# Designing an antibody Fv against an ACT domain-containing protein

The target, an ACT domain-containing protein from Acetoanaerobium: MQTNVQVNLISGIDSALRAVTMLRRKGIKFYEISIYSTSLSLIIPIETESIVRAQLSKLSDIEVLVN

The starting Fv, numbered sequentially along each chain: VH: QVQLVQSGAEVKKPGSSVKVSCKASGGTLSNYLVGWVRQAPGQGLEWVGSVLVYFGQTNYARKFQGRVTITADKSSNIAYMELTSLRFEDTAVYYCAREPGSSLFDDDEDDDDDMEVWGQGTTVTVSS VL: QSALTQPPSASGSPGQSVTISCTGTYNNIGYSLTVSWYQQHAGKVPKLMIFEVSKRASGVPDRFSGSKSGNTASLTVSGLQAEDEADYYCSSWSIISQEVVFGGGTKLTVL

The predicted pose of the binder on its target:
Amino acid sequence: MQTNVQVNLISGIDSALRAVTMLRRKGIKFYEISIYSTSLSLIIPIETESIVRAQLSKLSDIEVLVN
Amino acid sequence: QVQLVQSGAEVKKPGSSVKVSCKASGGTLSNYLVGWVRQAPGQGLEWVGSVLVYFGQTNYARKFQGRVTITADKSSNIAYMELTSLRFEDTAVYYCAREPGSSLFDDDEDDDDDMEVWGQGTTVTVSS
Amino acid sequence: QSALTQPPSASGSPGQSVTISCTGTYNNIGYSLTVSWYQQHAGKVPKLMIFEVSKRASGVPDRFSGSKSGNTASLTVSGLQAEDEADYYCSSWSIISQEVVFGGGTKLTVL
């Protein structure tokens, strides 16, 4: 039903805001968002995982972690 | 080229509902965000909401929360906006637009396509 | 009141430059990489001109440019032409209200 996407943040909170905002504008819903100083964890519907990973990969100030 | 063709004008009574359709031809809605924007006579643009067609995930403007339902049928290439409990101030032209969407491919920036395609608009008139 | 403030009108003579401002807050402009500008001629559907602050939409002449400083986004039209006479709207995503917000529009007149 849900899955976790882990992200390293290059520009701290600003990188997290850009990532989350991009996904939210496209209508992606989150079950949970956890923001740390250098990382972002997203809990999302499993059916949206591939599009979320593709969208996040376009941002140059983050790194999407492979499980 | 892709075109968005909306359903025809509607005249409705207060308290009723309207459902506007938006059909794509010459292209697809499947991988795109479809937004809905309205414009009351002599007024500016106002966002109503959007749907990410592939998954059916939506965002609604706070003003319309509880009265609007935006849906899409990706197999038929049609998006819909339904507005209930109509009021006189809902009189407006309602537009659909295919916004630049995401790509599931990582090859280049095709999903950064800077073209945005608008429907012709649907006039909804609420009068008694 | 619109969440984004635009001047109600702007004007310039052919060949001049005109800049239209769009002022909001950190939560809708200052943070944002998603500011867009739309052109609407009288009686016509809106047309996307600028997206992502400064990117021109396909087919938009390079005399249209977008920028942002602090909580103010700007659309600049250089080499003003008669066909540029239209209403112009800015928009952005508000992180507080989780919605797209528009400015009130600016009527650009070419003198």
């Amino acid at each position: 039903m849900q899955t976790n996407v882990q992200v390293n943040l290059i520009s701290g909170i600003d990188s997290a805001l850009r990532a989350v905002t991009m996904l939210r504008r496209k209508g992606i819903k989150f079950y949970e968002i956890s923001i740390y100083s250098t990382s972002l964890s997203l809990i999302i519907p499993i059916e949206t995982e591939s599009i979320v990973r593709a969208q996040l990969s376009k941002l140059s100030d983050i790194e999407v972690l492979v499980n | 080229q892709v075109q968005l063709v909306q359903s025809g004008a509607e005249v409705k009574k207060p308290g009723s509902s309207v459902k506007v359709s938006c059909k794509a031809s010459g292209g697809t809605l499947s991988n795109y965000l479809v937004g809905w924007v309205r414009q009351a006579p002599g007024q500016g643009l106002e966002w109503v909401g959007s749907v990410l067609v592939y998954f059916g995930q939506t965002n609604y403007a706070r003003k319309f929360q509880g009265r609007v339902t935006i849906t899409a049928d990706k197999s038929s290439n049609i998006a819909y906006m339904e507005l209930t409990s109509l009021r006189f101030e809902d009189t407006a032209v309602y537009y659909c637009a295919r916004e630049p969407g995401s790509s599931l491919f990582d090859d280049d920036e095709d999903d950064d396509d800077d073209m945005e395609v608008w429907g012709q608009g649907t006039t909804v008139t609420v009068s008694s | 009141q619109s969440a984004l403030t635009q001047p109600p009108s702007a004007s310039g003579s052919p060949g001049q430059s005109v800049t239209i401002s769009c002022t909001g807050t950190y939560n809708n402009i200052g943070y944002s990489l998603t500011v867009s500008w739309y052109q609407q001629h009288a009686g016509k559907v809106p047309k996307l001109m600028i997206f992502e602050v400064s990117k021109r939409a396909s087919g938009v002449p390079d005399r249209f440019s977008g920028s942002k400083s602090g909580n103010t986004a700007s659309l600049t039209v250089s080499g003003l032409q008669a066909e540029d006479e239209a209403d112009y709207y800015c928009s952005s995503w508000s992180i507080i209200s989780q919605e797209v917000v528009f400015g009130g529009g600016t009527k650009l007149t070419v003198l």

All structures and effects on binding here are computed, not measured, and reflect how a structure prediction model judges the interface.

1. What does VL Ile95 to Arg do in CDR-L3? Prediction: it is expected to hurt. A hydrophobic side chain becomes long and positive, but the model cannot place either Fv reliably on the target, so no contact explains the loss.

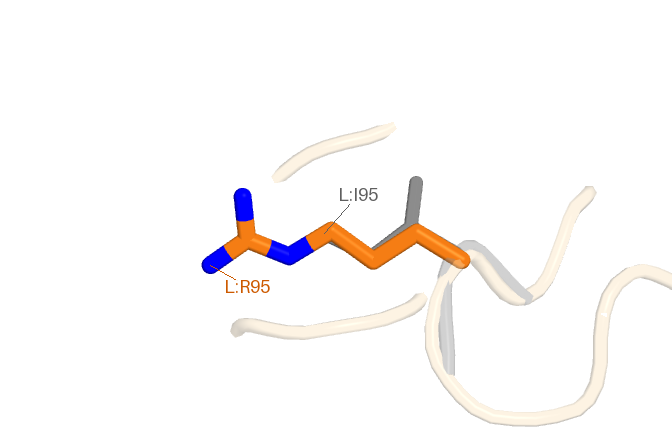
VL Ile95 to Arg, superimposed, with the old side chain gray and the new orange; target residues, blue in close-ups, are too distant to appear. Here and below, any dashes link polar atoms that lie close in one sampled model; the text goes by what most predictions agree on, which may be fewer bonds.

2. What about VH Ser103 to Thr, VL Thr34 to Lys and VL Val100 to Phe together? Prediction: this candidate is less likely to bind, by the model. All three side chains grow, but the docking remains uncertain and none can be singled out.

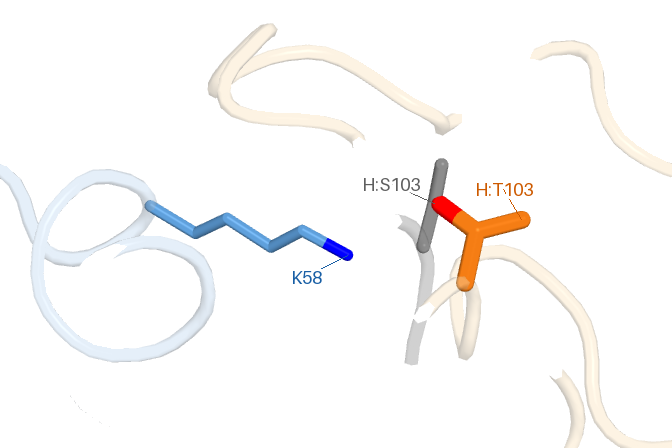
VH Ser103 to Thr, with target Lys58.

3. How does VH Pro100 to Ala fare in CDR-H3? Prediction: it is expected to help, and this becomes the working design. The Fv now has a credible position on the target, although Ala100 makes no consistent contact. Removing proline's backbone constraint may let the loop take a more suitable shape.

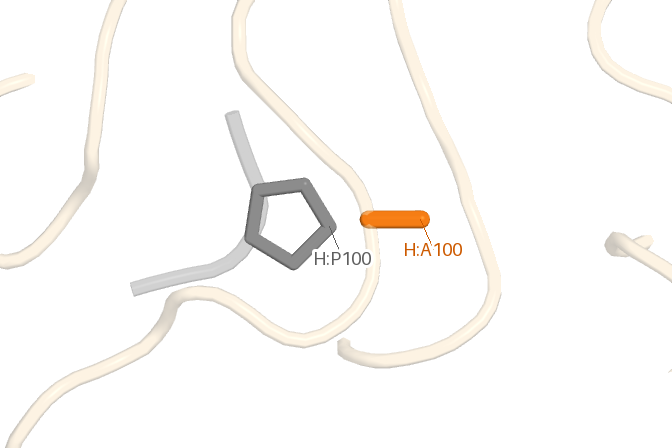
VH Pro100 to Ala, with no target residue near enough to draw.

4. Does VH Asp106 to Glu matter? Prediction: binding is about as likely as before, and Asp stays. Either acid only grazes target Lys58, so the extra length seems to add nothing.

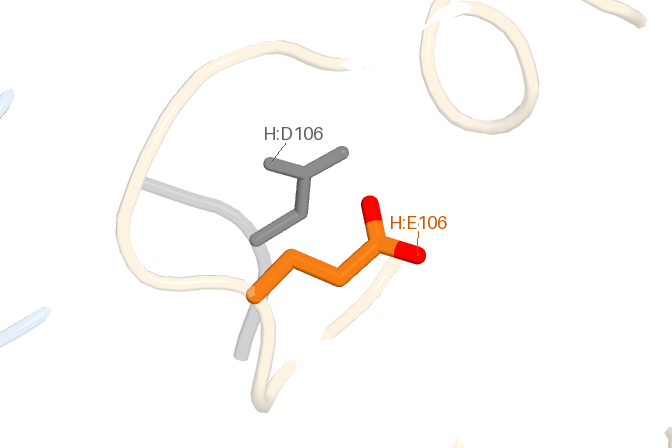
VH Asp106 to Glu, with no target residue near enough to draw.

5. What follows from VL Tyr31 to Glu in CDR-L1? Prediction: the model finds binding less likely. Tyr31 rests against target Thr21, whereas Glu finds no lasting partner, and VL Tyr26 also loses its packing against target Leu17. A charged group is probably a poor replacement for a ring beside this partly nonpolar patch.

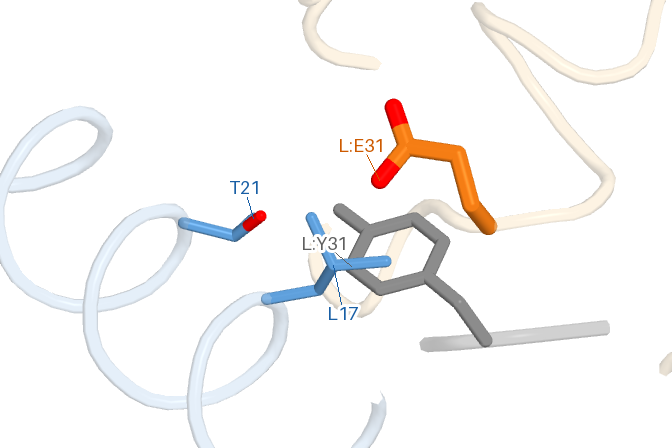
VL Tyr31 to Glu, with target Leu17 and Thr21.

6. What does VL Trp93 to Asp do in CDR-L3? Prediction: little change is expected, and Trp stays. Packing against target Thr21, Arg24 and Arg25 gives way to a salt bridge with Arg24. The Fv shifts: VH Asn59 loses its hydrogen bonds to target Arg24, while VH Gln57 and the VH Ser103 backbone gain bonds to target Glu47 and Lys26, respectively. Gains and losses may cancel.

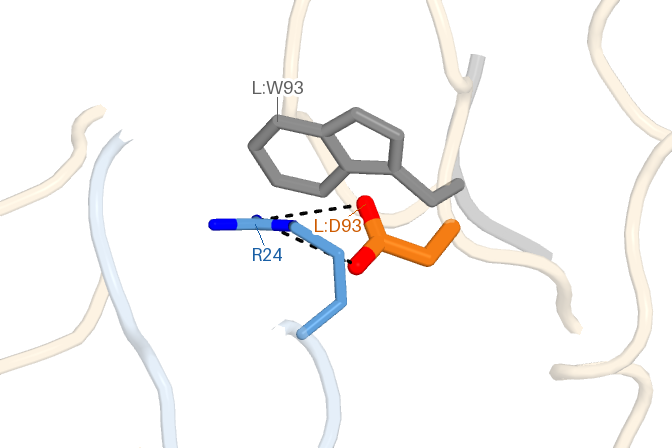
VL Trp93 to Asp, superimposed, with target Arg24.

7. And VH Ser102 to Pro in CDR-H3? Prediction: it is expected to hurt badly. Ser102 only brushes target Lys26, yet with Pro the Fv no longer docks reliably. The cause may lie in the backbone, since proline restricts loop shape and cannot donate an amide hydrogen bond.

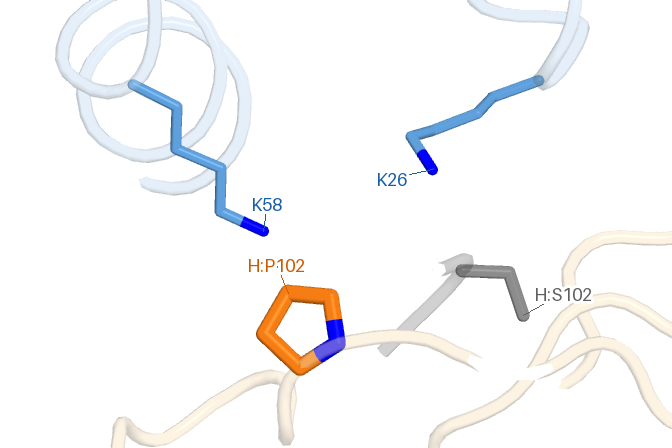
VH Ser102 to Pro, overlaid on the earlier pose, with target Lys26 and Lys58.

8. How do VH Ser50 to Leu, VL Tyr26 to Asp and VL Tyr31 to Trp fare together? Prediction: by the model, binding is far less likely. Beforehand, VH Ser50 grazes target Arg25, VL Tyr26 hydrogen-bonds to target Asp14 and lies against Leu17, and VL Tyr31 meets target Thr21. Afterwards the placement is uncertain. Crowding or repulsion between the two aspartates could contribute, but the effects cannot be separated.

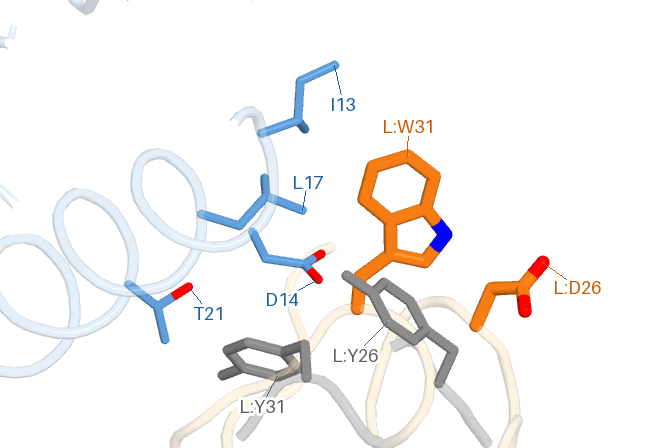
VL Tyr31 to Trp and Tyr26 to Asp, with target Ile13, Asp14, Leu17 and Thr21.

9. What comes of VH Leu33 to Asn in CDR-H1? Prediction: binding is more likely, by the model, and Asn joins the working design. Leu lies against target Lys26, while Asn meets Gly27 in a shifted pose. The backbones of VH Thr58 and Ser103 gain hydrogen bonds to target Lys29 and Lys26, respectively. VH Gln57 moves from target Gly27 to Pro45, and VH Asn59 loses its bonds to target Arg24. The smaller, polar residue may fit this target loop better.

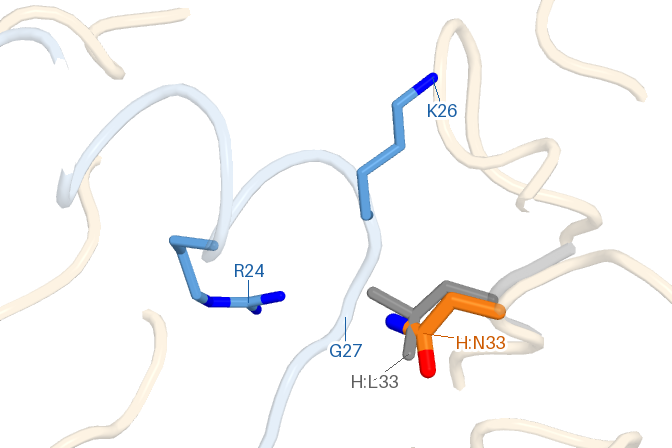
VH Leu33 to Asn, superimposed, with target Arg24, Lys26 and Gly27.

10. What about VH Gln57 to Thr, VH Met115 to Glu and VL Tyr31 to Ile? Prediction: the set is expected to help greatly, and all three enter the working design. VH Thr57 keeps the contact with target Pro45 and adds Glu47, while VH Leu52 gains target Gly27. VL Ile31 meets target Leu17, as Tyr does just before, and neither residue at VH 115 makes a lasting contact. Compact, branched side chains may seat more snugly, but no single substitution can take the credit.

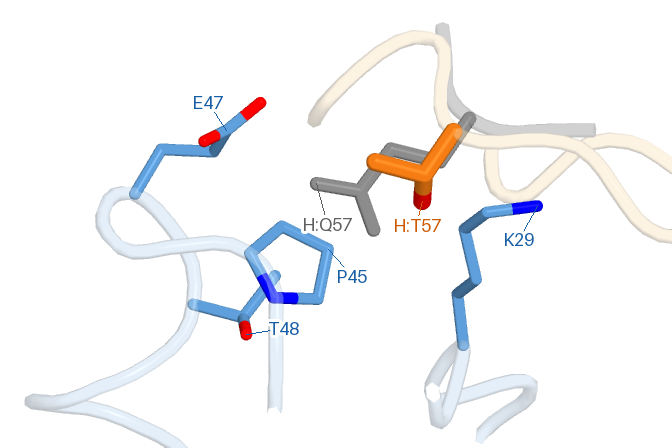
VH Gln57 to Thr, with target Lys29, Pro45, Glu47 and Thr48.

11. Does VL Thr34 to Gly matter? Prediction: the model sees little difference, so Thr stays. Packing against target Thr21 dwindles to a light touch, suggesting that this contact contributes little.

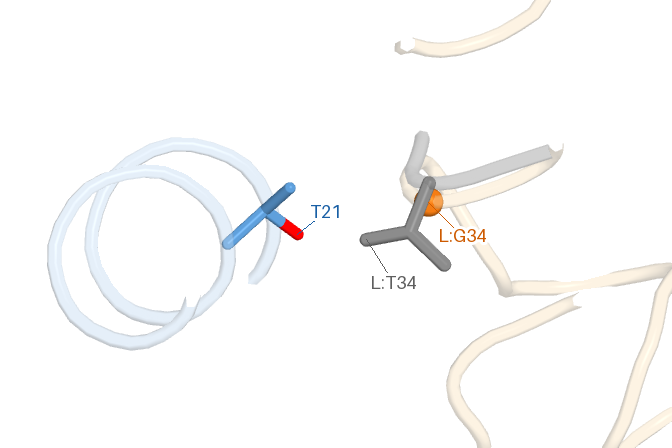
VL Thr34 to Gly, with target Thr21.

12. And VL Val100 to Ile? Prediction: it is expected to be roughly neutral, and Val stays. Both residues just reach target Arg24. A salt bridge appears between VH Asp107 and target Lys58 without evident benefit, perhaps because water competes for such charges.

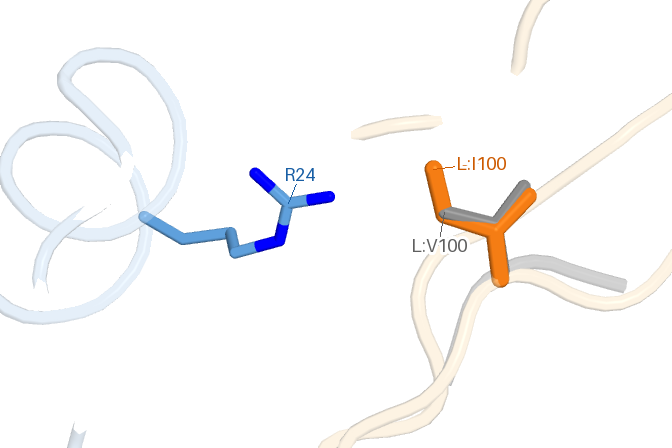
VL Val100 to Ile, with target Arg24.

13. What follows from VH Thr57 to Gln, VL Ile31 to Tyr and VL Ser94 to Asp? Prediction: the combination is expected to hurt. VH Gln57 keeps target Pro45 but loses Glu47, and VH Leu52 leaves target Gly27. VL 31 meets target Leu17 either way, while VL 94 has no steady partner in either form. The lost VH packing is a plausible cause, though it is not isolated.

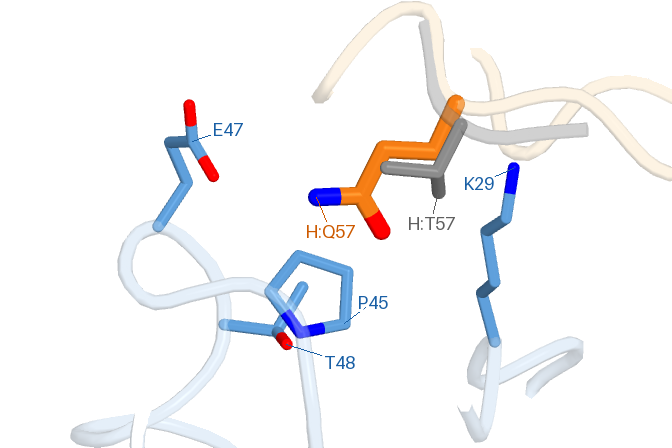
VH Thr57 to Gln, with target Lys29, Pro45, Glu47 and Thr48.

14. How do VH Phe55 to Tyr, VH Thr57 to Tyr and VL Gln98 to Glu fare? Prediction: this candidate is much less likely to bind, by the model. VH Tyr55 keeps Phe's contacts with target Glu47, Thr48 and Ile51, and hydrogen-bonds to the Glu47 backbone. VH Tyr57 trades target Pro45 and Glu47 for Gly27, Lys29 and Thr48. VL Glu98 exchanges packing against target Phe30 for a salt bridge with Arg24. As the Fv shifts, VH Leu52 loses target Gly27 and Ile28, and VH Asn33 loses Gly27. The new polar bonds apparently cannot make up for the displaced packing.

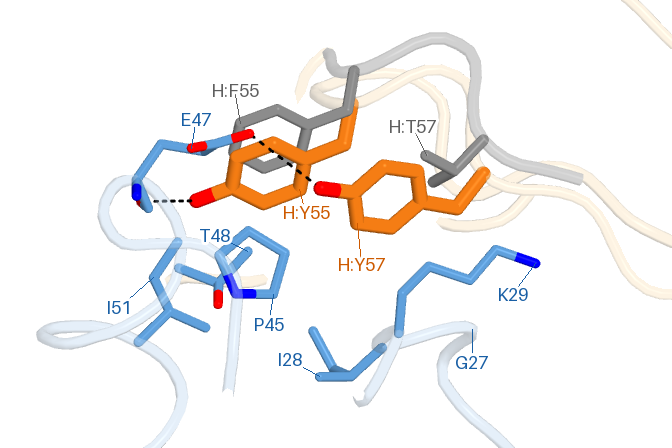
VH Thr57 to Tyr and Phe55 to Tyr, superimposed, with target residues including Gly27, Lys29, Pro45, Glu47 and Ile51.

15. What does VH Asn33 to Leu do in the current working design? Prediction: it is expected to hurt greatly. The contact moves from target Gly27 back to Lys26, and the pose shifts. Despite new contacts elsewhere, VH Leu52 loses target Gly27 and Ile28, and VH Thr57 loses target Pro45. Together with candidate 9, this suggests that Asn33 helps position CDR-H2.

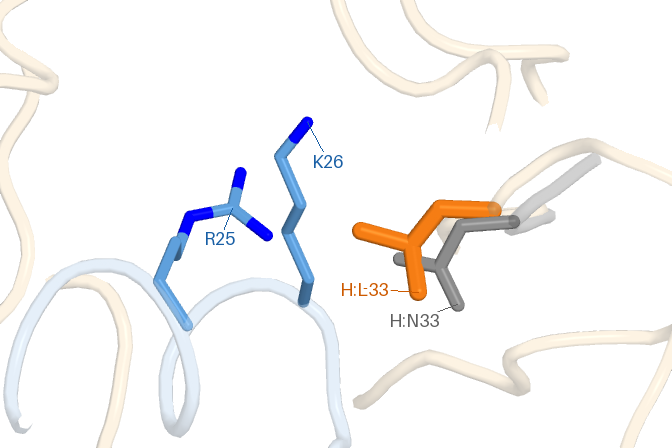
VH Asn33 to Leu, superimposed, with target Arg25 and Lys26.

The best design is candidate 10, which has a confidently modelled interface and is predicted to be far more likely to bind than the start. It carries VH Leu33 to Asn, Gln57 to Thr, Pro100 to Ala and Met115 to Glu, plus VL Tyr31 to Ile.

Its sequence: VH: QVQLVQSGAEVKKPGSSVKVSCKASGGTLSNYNVGWVRQAPGQGLEWVGSVLVYFGTTNYARKFQGRVTITADKSSNIAYMELTSLRFEDTAVYYCAREAGSSLFDDDEDDDDDEEVWGQGTTVTVSS VL: QSALTQPPSASGSPGQSVTISCTGTYNNIGISLTVSWYQQHAGKVPKLMIFEVSKRASGVPDRFSGSKSGNTASLTVSGLQAEDEADYYCSSWSIISQEVVFGGGTKLTVL

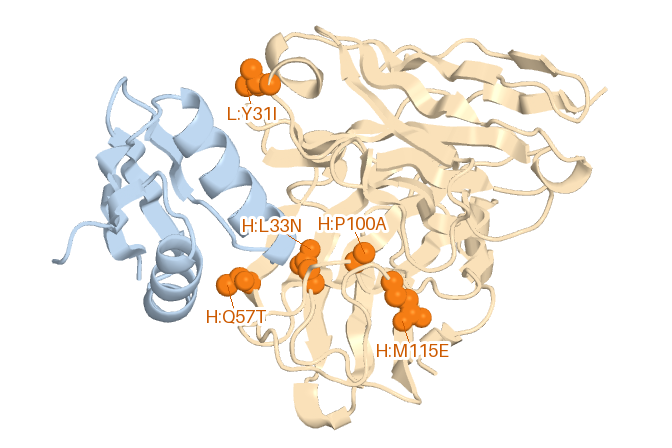
The final complex, with the target pale blue, the binder pale orange and the substituted side chains as orange spheres.

The predictions favor a close VH fit around the target's Lys26 to Lys29 stretch: small, polar Asn at VH 33, hydrophobic Leu at VH 52, and backbone hydrogen bonds from VH Thr58 and Ser103. Nearby, aromatic VH Phe55 and Phe105 cover target Ile51, and compact VH Thr57, tested only alongside other substitutions, meets target Pro45 and Glu47.

In VL, the favored design sets nonpolar Ile31 against target Leu17, Leu33 against target Arg18 and Thr21, and Trp93 against target Val20, Arg24, Phe30 and Ile33, although Asp is tolerated at VL 93 in an earlier design. Acidic VH Glu99, VH Asp106 and VL Glu52 pair with target Arg24, Lys58 and Arg25, respectively.

The predictions argue against Pro at VH 100 or 102, Leu at VH 33 and Glu at VL 31. They also suggest that extra salt bridges or hydrogen bonds are not worth losing the packing around target Gly27 and Ile28.